User: The target is a bacterial nucleotidyltransferase domain-containing protein.

Target sequence: MDQREAIIIAQQYVDLVNQIYPVKQAFLFGSFAKGNSHLDSDIDIALVLDRSEDIMEKQIAMMKLRRNIDLRIEPHPFIVQDFQSSNPVAHEIMKYGIEIGKVAA

Starting nanobody, numbered sequentially along the chain: QVQLVESGGGLVQPGGSLRLSCAASGFTFRDYTMNWYRQVPGQGLEWVTSIVTDGSTYYADSVKGRFTVSRDNPKSTVSLQMNSLKPEDTGVYYCMAFNIHSRSAMHWGQGTQVTVSS

Co-folded model of the target and the binder:
């Protein structure tokens, strides 16, 4: 699977999640975003959500939703307030990741 | 097999101190940014601090000056010294390892409970 296919899969997944939990931003990151993936690579997707008390429970639900799209998906929820350049993990994802959901109309 | 195991949580009075530890295995620890997050009752998960591979440290505004993160690469551990603890610091503290260049970019620990109460 190439990066183009991974982006299509990520978009399908983000759209599905957004029907249940409003997604403010999403990024494809990891080996598919860098173009160095192989057969057992995860499709790592960062999902930036509003603050909620049950975000780890939401990750479990998001893991279940991948069954409808692709089992290689690894969803990683973040809170909007923590997804800033001052957080170095967020900075790396914004710098090297591919934003999902900014498809030209 | 990647594992992150947090320890050092407990009950402490306001103004007290705790030191959390996270023991890592199954990956090249020195190549990962190490992070602490906390699940706060009624408010959810929030970022606390990060220590990058070059030793640079970053803190959420709510903990600056009170918390100190450190890492020991030979022992594959990251630590969080928490001083001047407040009731709002109560939560489950999670260790997280991140390397955007690795095949498996993000790993989470199981958490350790910190309770700050009179």

Model: All structures and outcomes here come from prediction, and no affinity is measured.

User: With the starting nanobody as the template, what does I100Q/M106W do in CDR3?

Model: It is predicted to weaken binding. Gln100 hydrogen-bonds to the target's Ser31 and Glu92 but gives up isoleucine's contacts with Phe29, Ile93 and Tyr96. Trp106 keeps methionine's contacts with the target's His76 and Phe78 and adds Phe29 and Val89. Lost hydrophobic contact at 100 may be the cost, though either swap could be responsible.

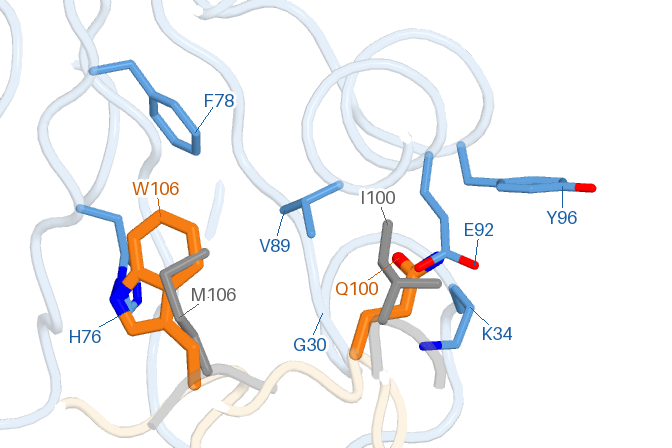
I100Q/M106W near target Lys34, His76, Phe78 and Glu92, with old side chains gray, new ones orange and target residues blue. These views use one predicted model apiece and draw its polar contacts as dashes; the text counts only contacts that most of the models share.

User: How about I100L/H101R?

Model: Predicted affinity is about unchanged, so the template stays. Leu100 still touches the target's Phe29 and Tyr96, trading Glu92 and Ile93 for Lys34. Arg101 puts a positive charge near that lysine, where histidine simply rested against it. New CDR3 hydrogen bonds to the target's Asp42 and Asp44 may offset lost framework bonds to its Arg51 and Glu53.

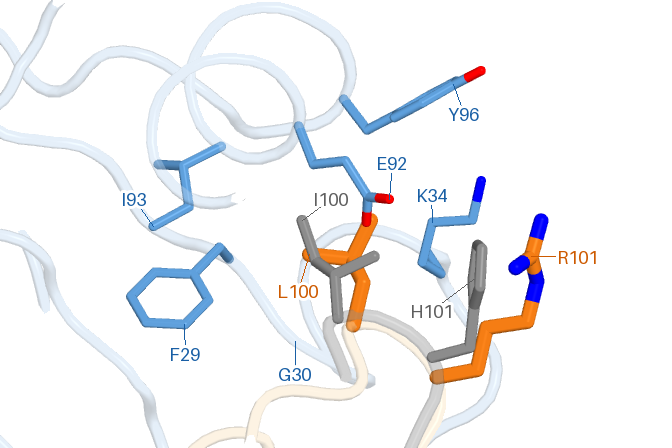
I100L/H101R beside target Phe29, Lys34 and Tyr96.

User: And S50D/S102Q?

Model: This design is strongly disfavored by the calculation, which cannot place it reliably on the target. The template's Ser50, in CDR2, lies against the target's Pro88, while its Ser102, in CDR3, has no consistent partner. A charge beside the nonpolar proline ring is a plausible cause, but the pair cannot establish that.

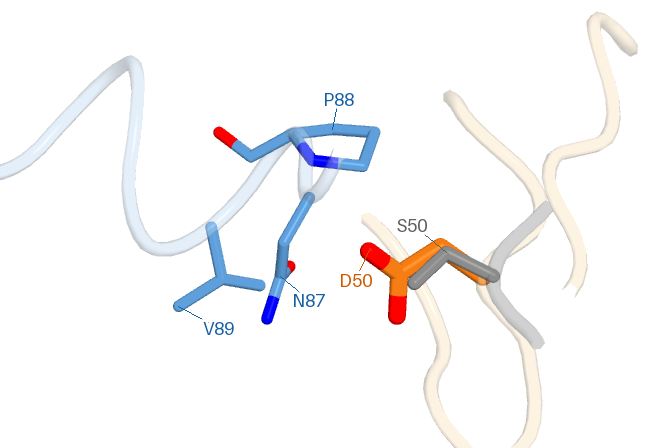
S50D beside target Asn87, Pro88 and Val89.

User: What happens with I100F/M106I?

Model: Predicted affinity is higher, and this design becomes the template. Phe100 keeps isoleucine's contacts with the target's Phe29, Glu92 and Tyr96, loses Ile93, and reaches Gly30, Ala33, Lys34 and Gly97. Ile106 stays on the target's His76 and exchanges Phe78 for Phe29. A broad aromatic ring probably fills the space between the target's Phe29 and Tyr96 better, although the swaps share the credit.

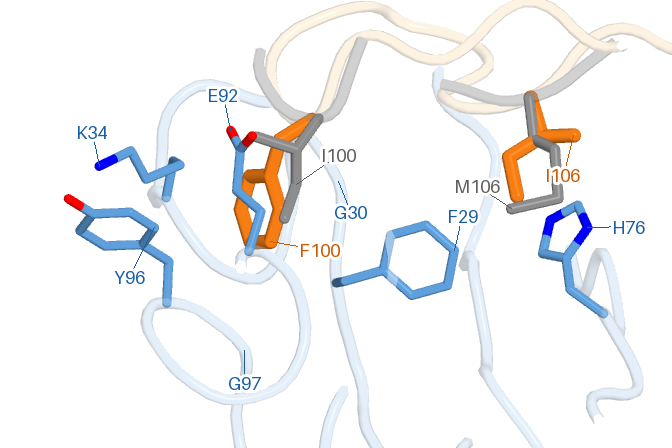
I100F/M106I among target Phe29, Lys34, His76 and Tyr96.

User: What does Y58N/S102N give?

Model: It is inferior to the template by the score. Asn58, in CDR2, still meets the target's Pro88, and Asn102 only grazes the target's Ser31 and Asp44. Aromatic rings pair well with proline, so a small amide may cover it less well than tyrosine, but the contacts do not single out either swap.

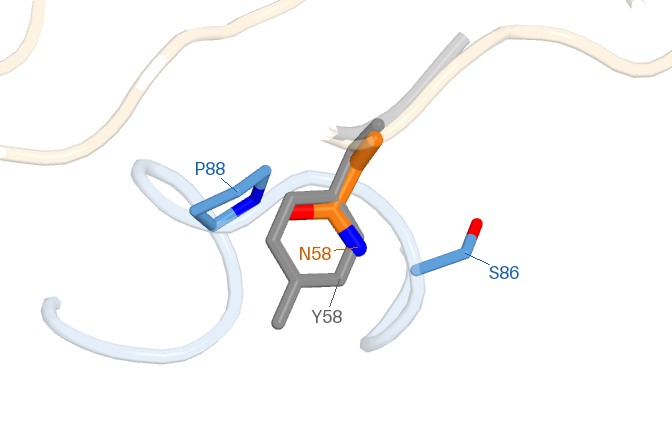
Y58N next to target Ser86 and Pro88.

User: What about I106T alone?

Model: The swap is computed to be unfavorable. Thr106 gains a hydrogen bond to the target's His76 but loses isoleucine's contact with Phe29, and the binder's Ala105 loses its backbone bond to the target's Asp44. Hydrophobic contact seems worth more here than the added polar bond.

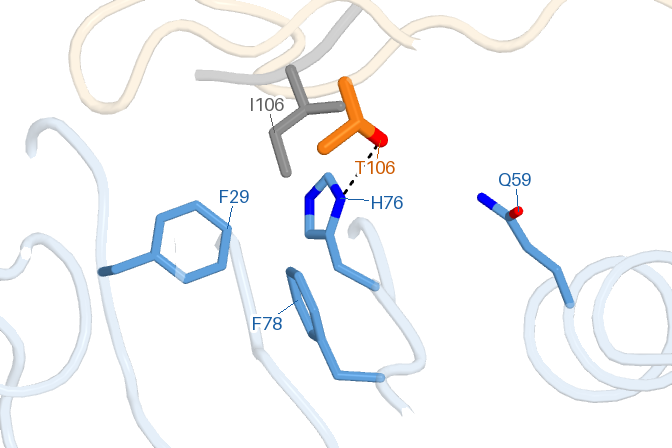
I106T facing target Phe29, His76 and Phe78.

User: How does N35F in CDR1 fare?

Model: Predicted affinity is much lower, and no dependable complex emerges. The template's Asn35 only brushes the target's Val89. A phenyl ring may be too large for that gap, or may disturb the nanobody's own packing.

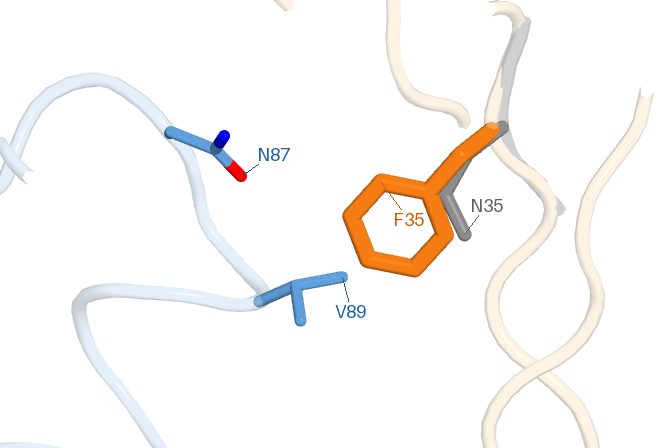
N35F overlaid on the template's pose, near target Asn87 and Val89.

User: What comes of T33I/S104H?

Model: The calculation favors it, making it the new template. In CDR1, threonine only skimmed the target's Val89, whereas Ile33 leans on the helical Glu92. In CDR3, His104 keeps serine's hydrogen bond to the target's Asp42 and also lies against that residue. Both larger side chains add contact, so either may supply the gain. The binder's Gln43 and Phe100 also gain backbone bonds to the target's Arg51 and Gly30, respectively.

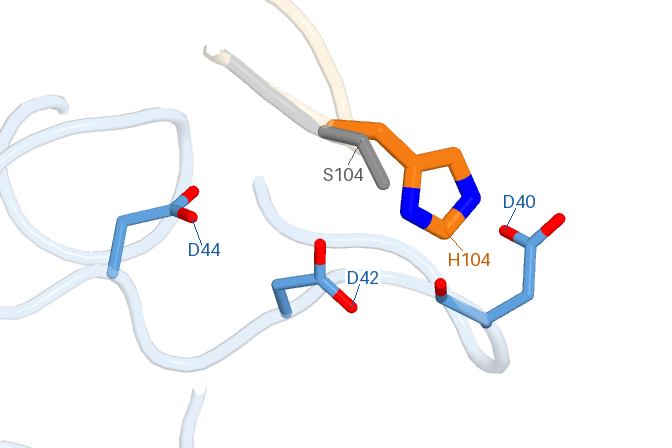
S104H beside target Asp40, Asp42 and Asp44.

User: And F98W in CDR3?

Model: It is predicted to weaken binding sharply. Phe98 sits among the target's Phe29, Val89, Glu92 and Ile93. Trp98 keeps the hydrophobic partners and hydrogen-bonds to Glu92, but the neighboring Phe100 loses its contact with the target's Ala33 and its backbone bond to Gly30. The larger ring may push the loop out of place.

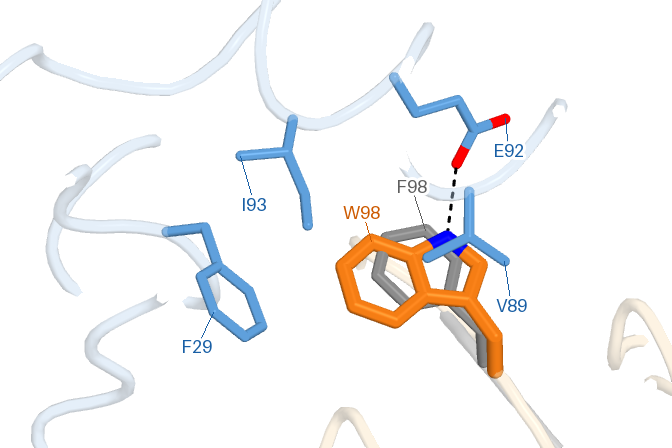
F98W among target Phe29, Val89, Glu92 and Ile93.

User: What is the result for M96Y/A105H?

Model: It is far inferior by the score, with no trustworthy binding mode. In the template's CDR3, Met96 touches the target's Val89, and Ala105 touches its Phe29. Both swaps bring rigid rings to existing contacts, so crowding is plausible at either site.

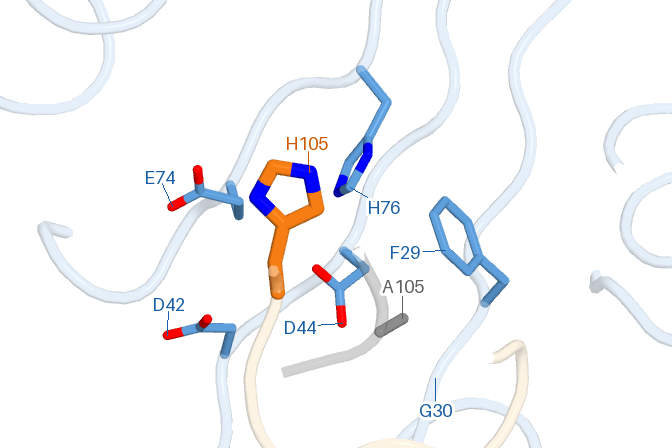
A105H near target Phe29, Asp44 and His76.

User: What does H101G do?

Model: It is predicted to strengthen binding and is carried into the template. Histidine rested against the target's Lys34, while Gly101 only brushes Gly30, Ser31, Lys34 and Asn36 there. The binder's Ser102 now forms a backbone hydrogen bond with the target's Ser31, and its framework Gln39 reaches the target's Met56. Glycine's flexibility probably lets CDR3 settle closer, outweighing the lost side-chain contact.

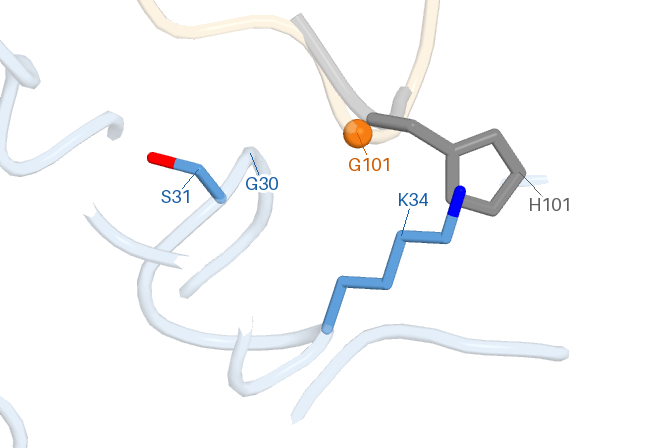
H101G beside target Gly30, Ser31 and Lys34.

User: How about V52L/F98L?

Model: The pair is computed to be highly unfavorable, and its placement is uncertain. The template's Val52, in CDR2, meets the target's Pro88, and its Phe98 fills the patch around the target's Phe29 and Ile93. Leucine could crowd the first site or underfill the second, even though both remain hydrophobic.

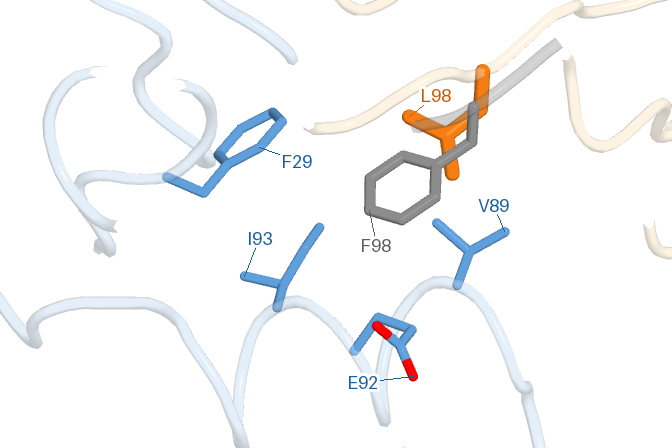
F98L facing target Phe29, Val89, Glu92 and Ile93.

User: And N35H/I106Y?

Model: The calculation disfavors it heavily and settles on no reliable arrangement. The binder's position 35, near the target's Val89, again receives a ring, and tyrosine replaces the isoleucine lying against the target's Phe29 and His76. Excess bulk would fit the earlier designs with Phe35 and Trp106, but neither swap is isolated here.

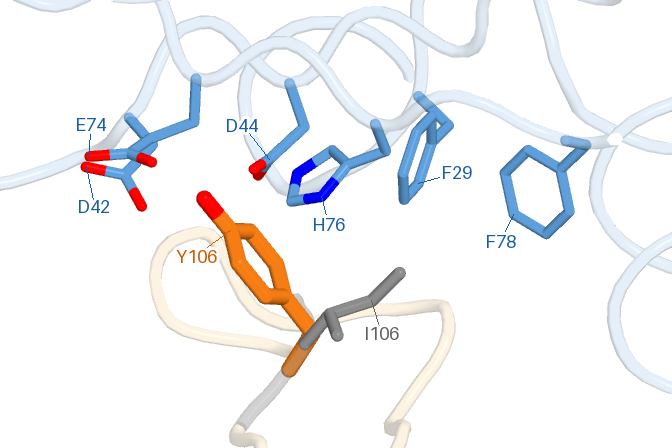
I106Y superimposed on the template's pose, near target Phe29, His76 and Phe78.

User: Where does I33L/S50P land?

Model: Its predicted affinity is far lower. In this template Ile33 touches the target's Pro88 and Glu92; Leu33 keeps Pro88 but trades Glu92 for Val89. Pro50 meets the target's Pro88 as serine did. The binder's Gln43 and Glu46 lose their bonds to the target's Arg51, and its Trp47 loses the backbone bond to Asp82 on the target. Proline may distort the strand following those framework residues, though leucine could also contribute.

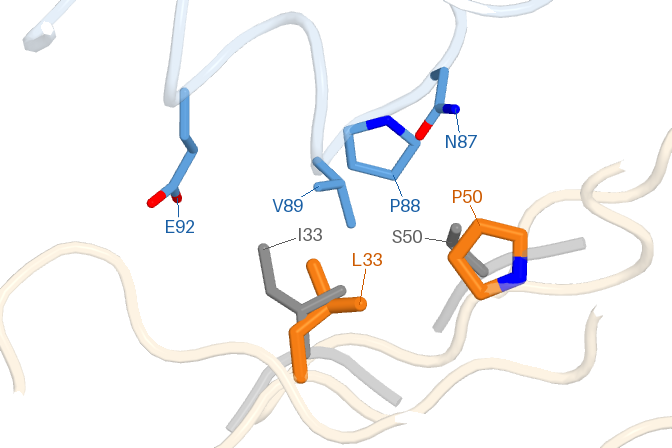
I33L/S50P around target Pro88, Val89 and Glu92.

User: What about S50R/S102D?

Model: It is predicted to weaken binding greatly, leaving no credible docked structure. Arginine brings length and charge to the small serine's place beside the target's Pro88. Asp102 could in principle keep the backbone bond to the target's Ser31, but adds negative charge near an acidic loop. Either might be responsible.

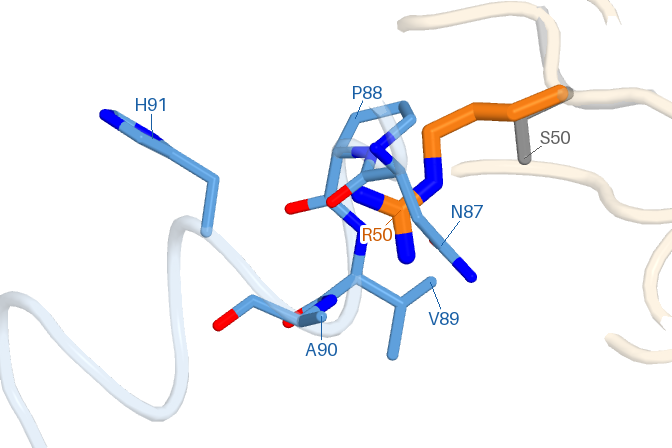
S50R laid onto the template's pose, near target Asn87, Pro88 and Val89.

User: How does S102G/I106M compare?

Model: It is inferior by the score. Gly102 preserves the backbone bond to the target's Ser31, and Met106 keeps the target's Phe29 and His76 while adding Phe78. The contacts do not explain the decline. A glycine next to Gly101, or a less rigid side chain at 106, may leave CDR3 too loose.

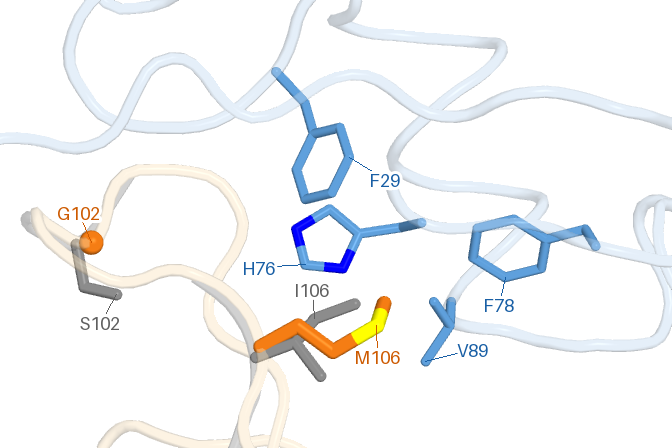
I106M/S102G, with target Phe29, His76, Phe78 and Val89.

User: And F98W/A105I?

Model: This design is computed to be very unfavorable, and the model cannot position it with confidence. Trp98 alone already carries a large predicted penalty. Ile105 adds branched bulk where alanine fits against the target's Phe29 and Asp44, but its own effect cannot be separated.

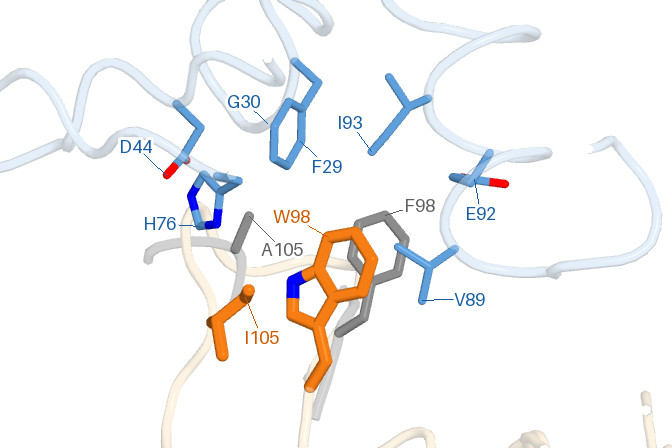
F98W/A105I among target Phe29, Asp44, Val89 and Ile93.

User: What does S50D do by itself?

Model: Predicted affinity is much lower. Asp50 still touches the target's Pro88, but the binder's Ile33, Gln39 and Gln43 lose the target's Glu92, Met56 and Arg51, respectively. Burying a carboxylate against proline is probably costly and may shift the whole nanobody. This swap could therefore account for the S50D/S102Q result too.

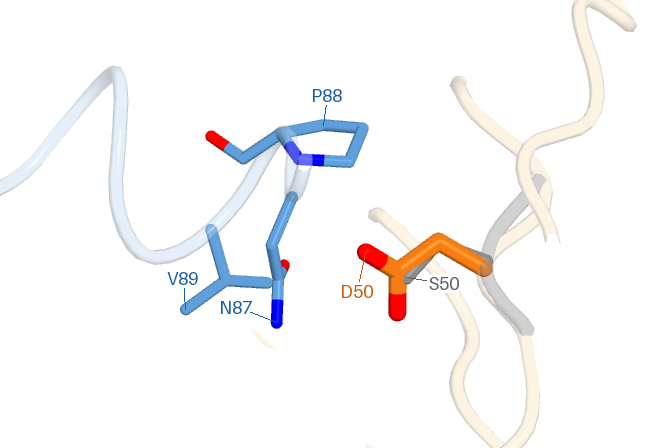
S50D against target Asn87, Pro88 and Val89.

User: What happens with F98A/G101Q?

Model: It is strongly disfavored by the calculation. Ala98 merely grazes the target's Val89, abandoning Phe29, Glu92 and Ile93. Gln101 gains a hydrogen bond to the target's Asn36, while the binder's Phe100 loses its backbone bond to the target's Gly30. An emptied hydrophobic site and the loss of glycine's flexibility could both contribute.

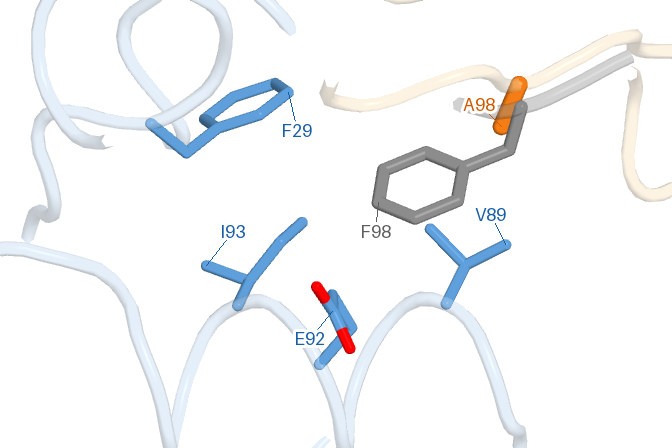
F98A facing target Phe29, Val89, Glu92 and Ile93.

User: Which design is best overall?

Model: The template carrying T33I/I100F/H101G/S104H/M106I is far superior to the start by the score, and its interface is predicted with confidence.

Its sequence: QVQLVESGGGLVQPGGSLRLSCAASGFTFRDYIMNWYRQVPGQGLEWVTSIVTDGSTYYADSVKGRFTVSRDNPKSTVSLQMNSLKPEDTGVYYCMAFNFGSRHAIHWGQGTQVTVSS

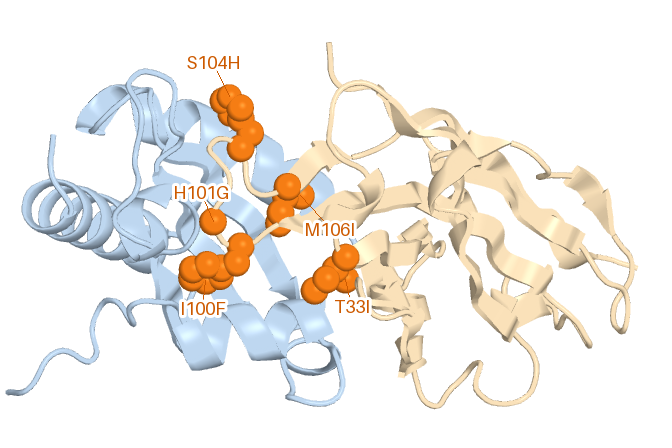
The whole final complex, with the target pale blue, the binder pale orange and side chains that differ from the start as orange spheres.

User: What does this target want from a binder?

Model: The predictions favor a CDR3 that fits closely around the target's Phe29 and the helix bearing Val89, Glu92, Ile93 and Tyr96. The best design does this with phenylalanines at 98 and 100, Met96, a small Ala105, and a hydrophobic Ile106 that also meets the target's His76. Glycine is favored at binder position 101, apparently helping the backbone bond to the target's Ser31. The binder's Arg103 and His104 supply charged and polar partners for the target's Asp40 and Asp42.

Around the target's Pro88, the predictions favor keeping the binder's Ile33, small neutral Ser50, Val52 and aromatic Tyr58. In the framework, Gln43 and Glu46 hold the target's Arg51, and Trp47 holds its Asp82.

The clearest things to avoid on the binder, each tested alone, are phenylalanine at 35, aspartate at 50, tryptophan at 98 and threonine at 106. Designs with other replacements at 35, 50 or 98, or more bulk at 105, are also disfavored, though only as paired swaps. A new hydrogen bond does not appear to repay lost hydrophobic fit.